# Mutating a minibinder against a Chloropicon DUF2147 protein

The target was a DUF2147 domain-containing protein from Chloropicon.

Target sequence: MLLATARTRLQQQHDDALVVRPGSIEGVWVPPDEESRVTIRRDGSGRFFGHISWLKDTSRAGQLDFRNPRRELRDRKLLGLPILVDFREDAGRRGRAKSLESGKIYDPARGWSVRGKLLLNEETDELRVEGWVGLGPLRVSRSYTWSRFKRTTKD

Starting binder: DEDEEEFLEELKEMSEGMPDEQKKQFEELIKLLENVMKNADDGEDPEERRREFKRVIYALLAIIIALFQKAFIFR

Predicted structure:
Amino acid sequence: MLLATARTRLQQQHDDALVVRPGSIEGVWVPPDEESRVTIRRDGSGRFFGHISWLKDTSRAGQLDFRNPRRELRDRKLLGLPILVDFREDAGRRGRAKSLESGKIYDPARGWSVRGKLLLNEETDELRVEGWVGLGPLRVSRSYTWSRFKRTTKD
Amino acid sequence: DEDEEEFLEELKEMSEGMPDEQKKQFEELIKLLENVMKNADDGEDPEERRREFKRVIYALLAIIIALFQKAFIFR
């Protein structure tokens, strides 16, 4: 019991430190359905990755990445799962928005990835997550706006 | 060409995660797409080849659209 409590508090302190990063794509983000939180970080190579860092305790607790096409990856838990992979800064960026390109967005519900783009609206502090599949002009795409996770003033 | 190879890899990865019924149809379309790409220069009717190419891509995308709407990270 004491060890479990200590781990929970250490995890909370780590998550709290990541919440306060306004003006950067790094941070904790909430997709529109609010069923999860995704933490985006820049790694040592300068590339950006995002992992599921929180799941609402309803339908996905304990679920594994069992639909992954690579058998060796199917034992990964959804909690901690990388779903934004290898995004790069856009060299030709203009205006107040920040963008990351050439990455992949992985959907564990389907076991597949699509190419993606991430665009930070610095004025609203919202992240547009675009995914697409196709060849040249023959493509389909979807985009969603993720909200930055912010702690309440009570905590 | 490089874009085509990446697209084919994406399609093959997607097929692994599809329900069995859709998977078989999807894999057949992938094989047809590969054939059309491979025979692009065989010297027959180039306009008919472009139409076949687009038709196969639209068929693949239609299957993807149906599955794409249920992706939880895009909703």

All structures and outcomes here were predicted rather than measured, and real binding may differ.

## Trial 1

E21S+A66K+R75E was predicted to be neutral, so the starting design remained the current lead. Binder positions 21 and 66 made no steady target contact before or after. At the C-terminus, Arg75 had formed a backbone hydrogen bond with target Asp33, which Glu75 only grazed, suggesting that this bond was dispensable.

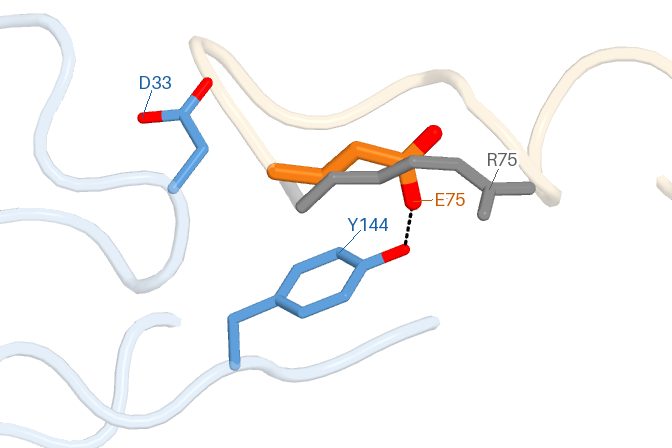
R75E near target Asp33 and Tyr144, with the old side chain gray, the new one orange and target residues blue. Each close-up shows one of several predicted models, with close polar atoms joined by dashes; the text counts only contacts that most of the models share.

## Trial 2

With F7N+F74Q, predicted binding was far weaker. Phe7, in the binder's first helix, had packed against target Gly134 and Leu135, and Phe74, in its tail, against target Gly131 and Tyr144. Polar amides probably replaced these rings poorly, but no reliable pose emerged to show which loss mattered.

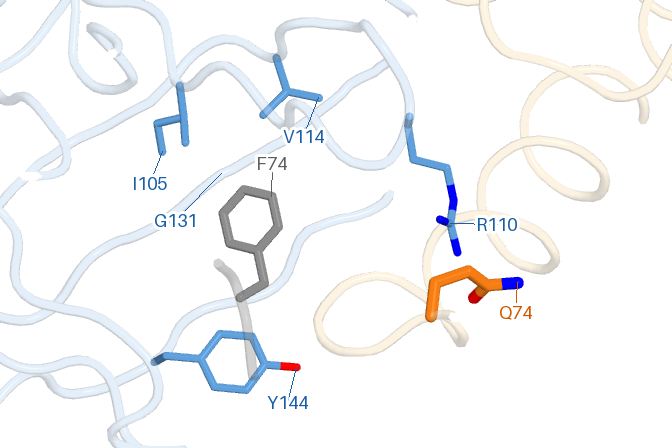
F74Q laid onto the earlier pose, with target Ile105, Gly131 and Tyr144.

## Trial 3

Q69S+A71S left predicted binding about the same and was not kept. Binder position 69, late in the third helix, stayed at the fringe of target Arg142. Ala71 had only skirted target Asp107 and Arg110, whereas Ser71 hydrogen-bonded to the former and packed against the latter, without evident benefit.

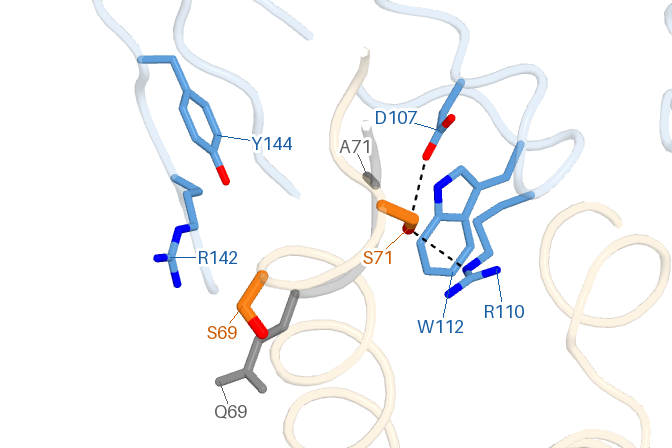
A71S and Q69S near target Asp107, Arg110 and Arg142.

## Trial 4

E10R+I57M was predicted to be neutral and was set aside. Reversing the charge at binder position 10, in the first helix, removed a salt bridge to target Arg115. In the third helix, Met57 kept Ile57's contact with target Leu138 but lost Leu135. New contacts from binder Met14 and Met18 to target Trp112 may have compensated.

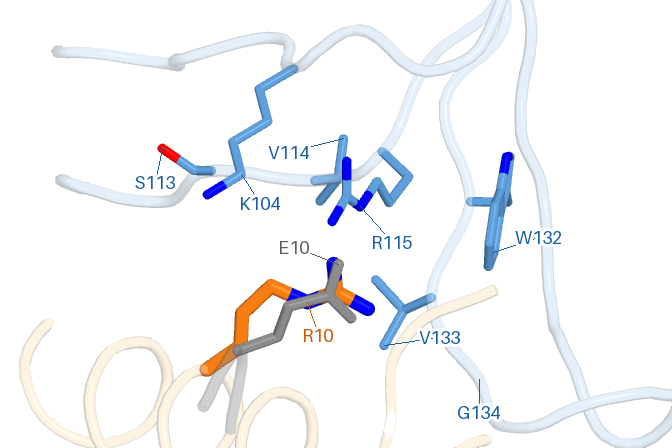
E10R beside target Val114, Arg115 and Val133.

## Trial 5

F7M+E10A was computed to be highly unfavorable. It removed both the binder's ring against target Gly134 and Leu135 and its salt bridge from Glu10 to target Arg115. Losing these neighboring holds together may have loosened the first helix, although the model found no dependable placement to confirm this.

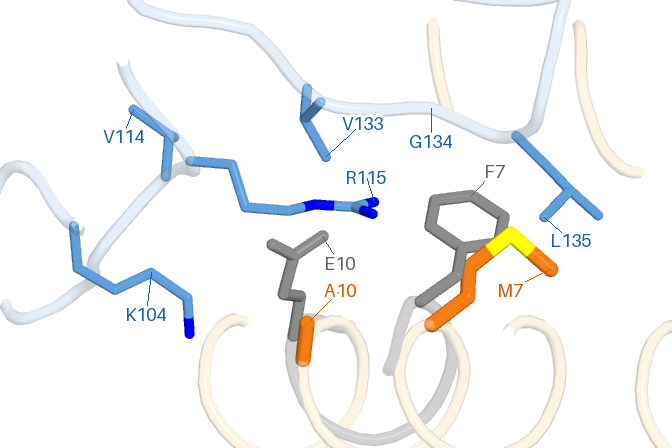
F7M and E10A laid onto the earlier pose, with target Arg115, Gly134 and Leu135.

## Trial 6

I65S+I73L was predicted to bind more tightly and became the current lead. In the third helix, Ser65 preserved Ile65's packing against target Val140 and added a hydrogen bond to target Arg142, plausibly suiting a spot where nonpolar and charged surfaces meet. In the tail, position 73 moved from target Ile105 to Pro108. Binder Met14 and Met18 also engaged target Trp112. Neither mutation could be credited alone.

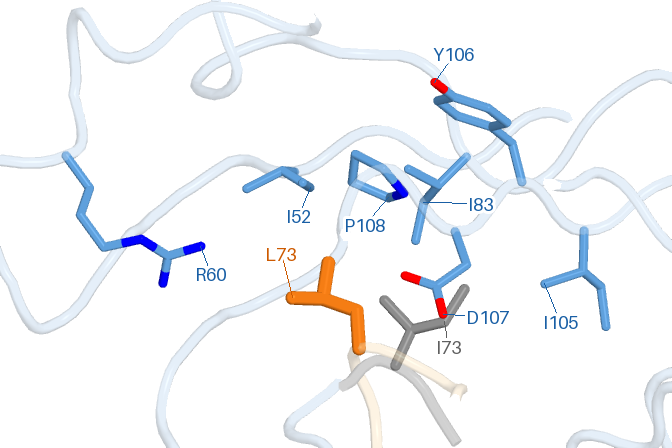
I73L near target Ile105, Asp107 and Pro108.

## Trial 7

Predicted binding was weaker with L67D+F74V. Binder Leu67, in the third helix, had rested on target Trp112, whereas Asp67 lay against target Arg110. Phe74 had by now settled against target Ile83, Ile105 and Trp146, but the smaller Val74 packed only on Tyr144. Reduced hydrophobic burial was a likely cost.

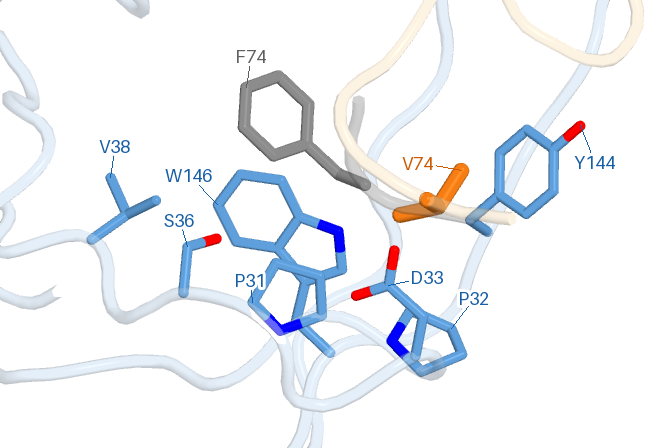
F74V near target Pro31, Tyr144 and Trp146.

## Trial 8

L61N+A71L was predicted to be severely deleterious. Leu61, midway along the binder's third helix, had packed against target Leu138, Arg139 and Val140, a largely nonpolar stretch probably ill suited to asparagine. Leu71 added bulk where alanine had just brushed target Asp107 and Arg110. The pose was too uncertain to separate these effects.

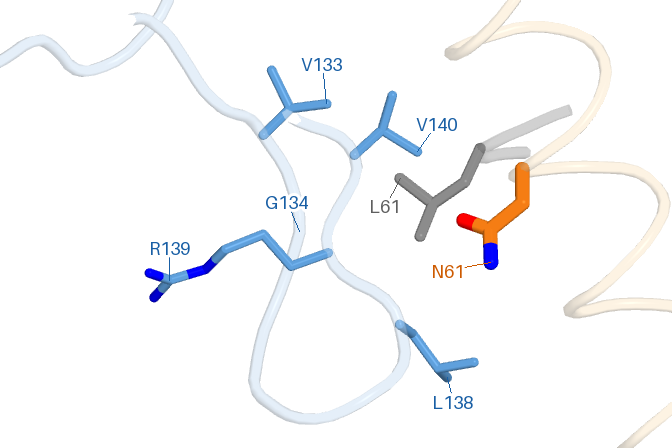
L61N with target Val133, Leu138, Arg139 and Val140.

## Trial 9

L61F+F72I+R75H was computed to be unfavorable. Binder Phe61 kept leucine's partners and also reached target Gly134. In the tail, however, Ile72 and His75 both lost their predecessors' packing against target Tyr144, and the backbone bond to target Asp33 disappeared. Binder Met14 and Met18 also left target Trp112, so the ring at 61 was not necessarily responsible.

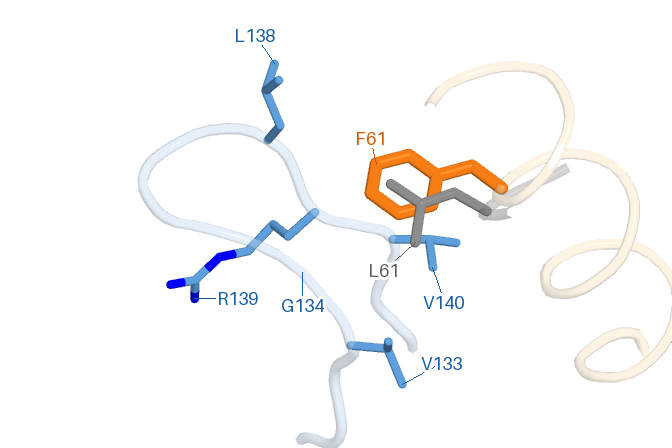
L61F with target Gly134, Leu138, Arg139 and Val140.

## Trial 10

F7P+L61V was predicted to bind far more weakly. Binder Phe7 had covered target Val133, Gly134 and Leu135, and proline both removed that ring and risked distorting the helix. Valine at binder position 61 may have been too short to reach target Leu138 and Val140. Without a trustworthy pose, both explanations remained inferences.

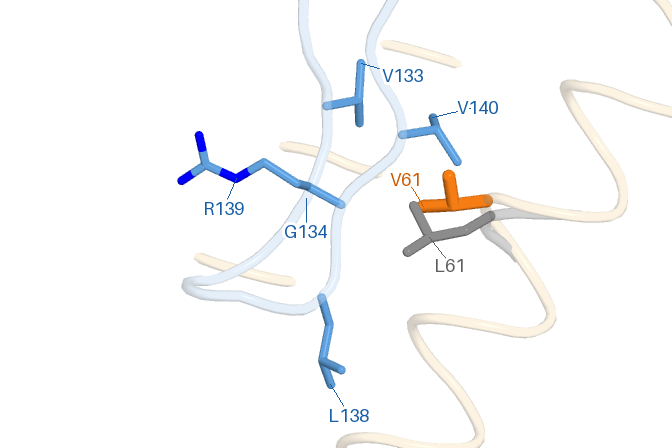
L61V laid onto the earlier pose, with target Val133, Leu138 and Val140.

## Trial 11

F68M+A71G was predicted to be beneficial, and the variant took over as the current lead. Phe68, in the third helix, had touched target Trp112, Val114, Val133, Val140 and Arg142, while Met68 kept only Arg142. However, Gly71 gained a backbone hydrogen bond to target Arg110, binder Ile64 and Phe72 packed on target Trp112, and Ser65 added a backbone bond to Arg142. Together, the slimmer residues perhaps let the helix end and tail sit closer.

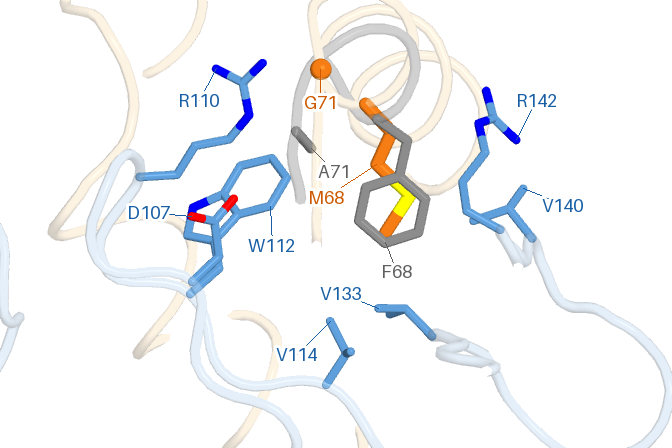
F68M and A71G among target Arg110, Trp112, Val140 and Arg142.

## Trial 12

For L61D+F72M+R75S, predicted binding was much weaker, and the pose shifted. Binder Asp61 formed a salt bridge with target Arg142 but gave up leucine's packing on Val133, Leu138 and Arg139. Met72 packed only on target Tyr144, abandoning Asp107, Trp112 and Val114, and Ser75 lost target Ala109. The new charge pair apparently could not repay so much lost packing.

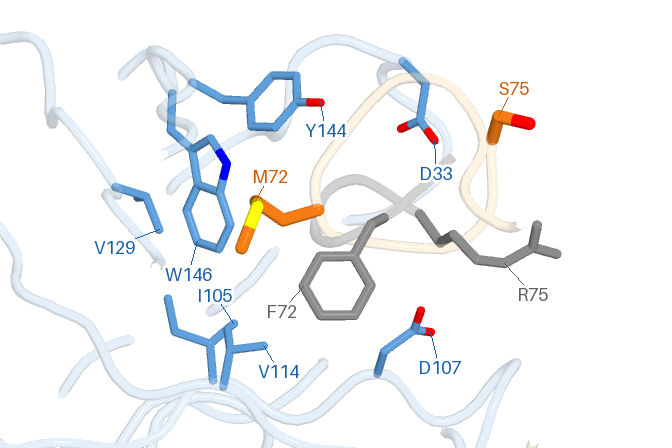
F72M and R75S near target Asp33, Asp107, Val114 and Tyr144.

## Trial 13

E10F+L67Y was predicted to be deleterious. Binder Phe10 traded salt bridges with target Lys104 and Arg115 for packing on Trp112, Val114 and Val133. Tyr67 stayed on target Trp112 but lost leucine's backbone bond to Arg110. Binder Met14 also lost its bond to Trp112 and its contact with Val133, suggesting that the added rings displaced useful interactions.

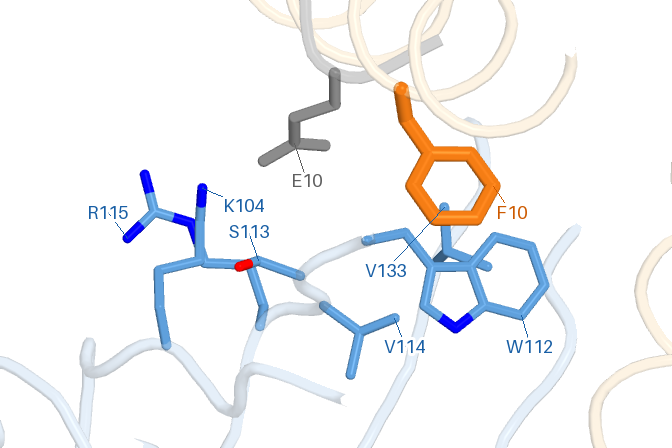
E10F among target Lys104, Trp112, Arg115 and Val133.

## Trial 14

F7M+F72E was predicted to bind more weakly. Binder Met7 retained phenylalanine's contacts with target Gly134 and Leu135. Glu72, by contrast, lost the packing on target Trp112 and Val114 and the backbone bond to Tyr144, and hovered near the like-charged Asp33 and Asp107. That made position 72 the likelier cause.

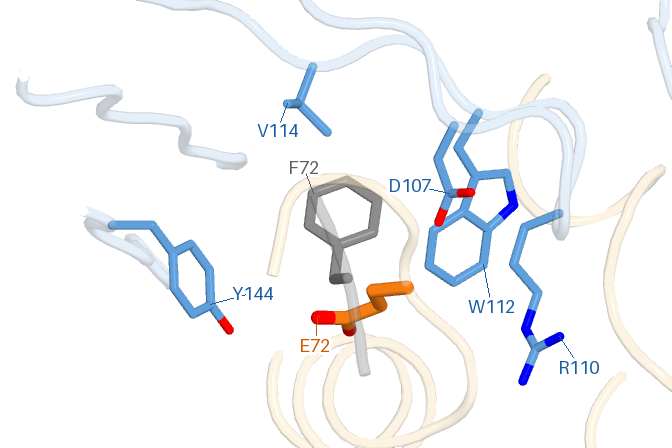
F72E near target Asp107, Trp112, Val114 and Tyr144.

## Trial 15

E16I+Q69D+K70Q was computed to be favorable and became the current lead. Binder Ile16, in the first helix, offered target Pro69 a more hydrophobic partner than glutamate had. Binder Asp69 turned a glancing contact with target Arg142 into a salt bridge. Gln70, like lysine, only grazed target Arg110, but removed a nearby positive charge. Better charge matching plausibly helped, though no mutation was tested alone.

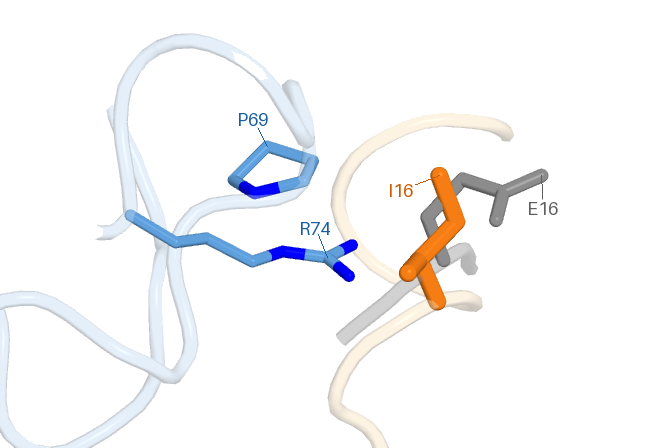
E16I beside target Pro69 and Arg74.

## Trial 16

With F7W+L73Y, predicted binding was weaker. Binder Trp7 kept phenylalanine's contacts, reached target Val133 and hydrogen-bonded to the Gly134 backbone. Tyr73, however, lost leucine's packing on target Ile105 and Tyr144 and its backbone bond to Asp107, and binder Met14 lost its bond to target Trp112. These losses seemingly outweighed the gains.

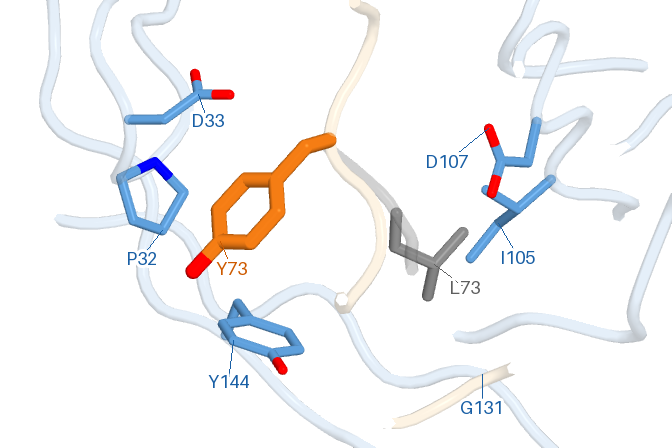
L73Y near target Ile105, Asp107 and Tyr144.

## The final design and what the predictions favor

The best design came from trial 15 and carried E16I+I65S+F68M+Q69D+K70Q+A71G+I73L. It had a confidently modelled interface and was predicted to bind far more tightly than the start.

Final binder: DEDEEEFLEELKEMSIGMPDEQKKQFEELIKLLENVMKNADDGEDPEERRREFKRVIYALLAIISALMDQGFLFR

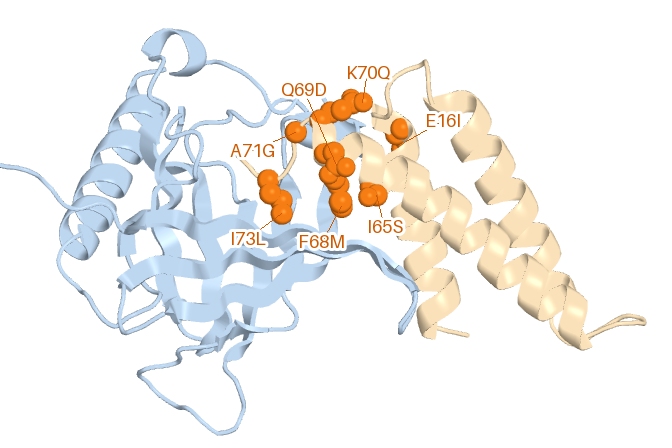
The final complex, with the target pale blue, the binder pale orange and the mutated side chains as orange spheres.

Every trial combined mutations, so preferences at single positions remain inferences. The predictions favored hydrophobic cover for the target's Val133 to Val140 stretch, chiefly from binder Phe7 and Leu61, supported by Phe53, Ile57 and Tyr58. Target Trp112 was best served by the nonpolar Met14, Met18, Ile64, Leu67 and Phe72. In the tail, Leu73 suited target Ile105 and Tyr144, and an aromatic ring was preferred at both 72 and 74.

Around this core, the predictions favored polar partners for the target's arginines: Ser65 and Asp69 for Arg142, the Gly71 backbone for Arg110, and Glu6 and Glu10 for Arg115, although Glu10 was replaceable in one combination. The flexible Met68 and nonpolar Ile16 also belonged to favorable combinations.

The changes to avoid were polar or shorter residues at binder positions 7 and 61, loss of the tail's rings, and extra bulk at 10, 67 or 73. Replacing Phe7, Leu61, Phe72 or Phe74 always came with weaker predicted binding, even when the replacement gained contacts of its own.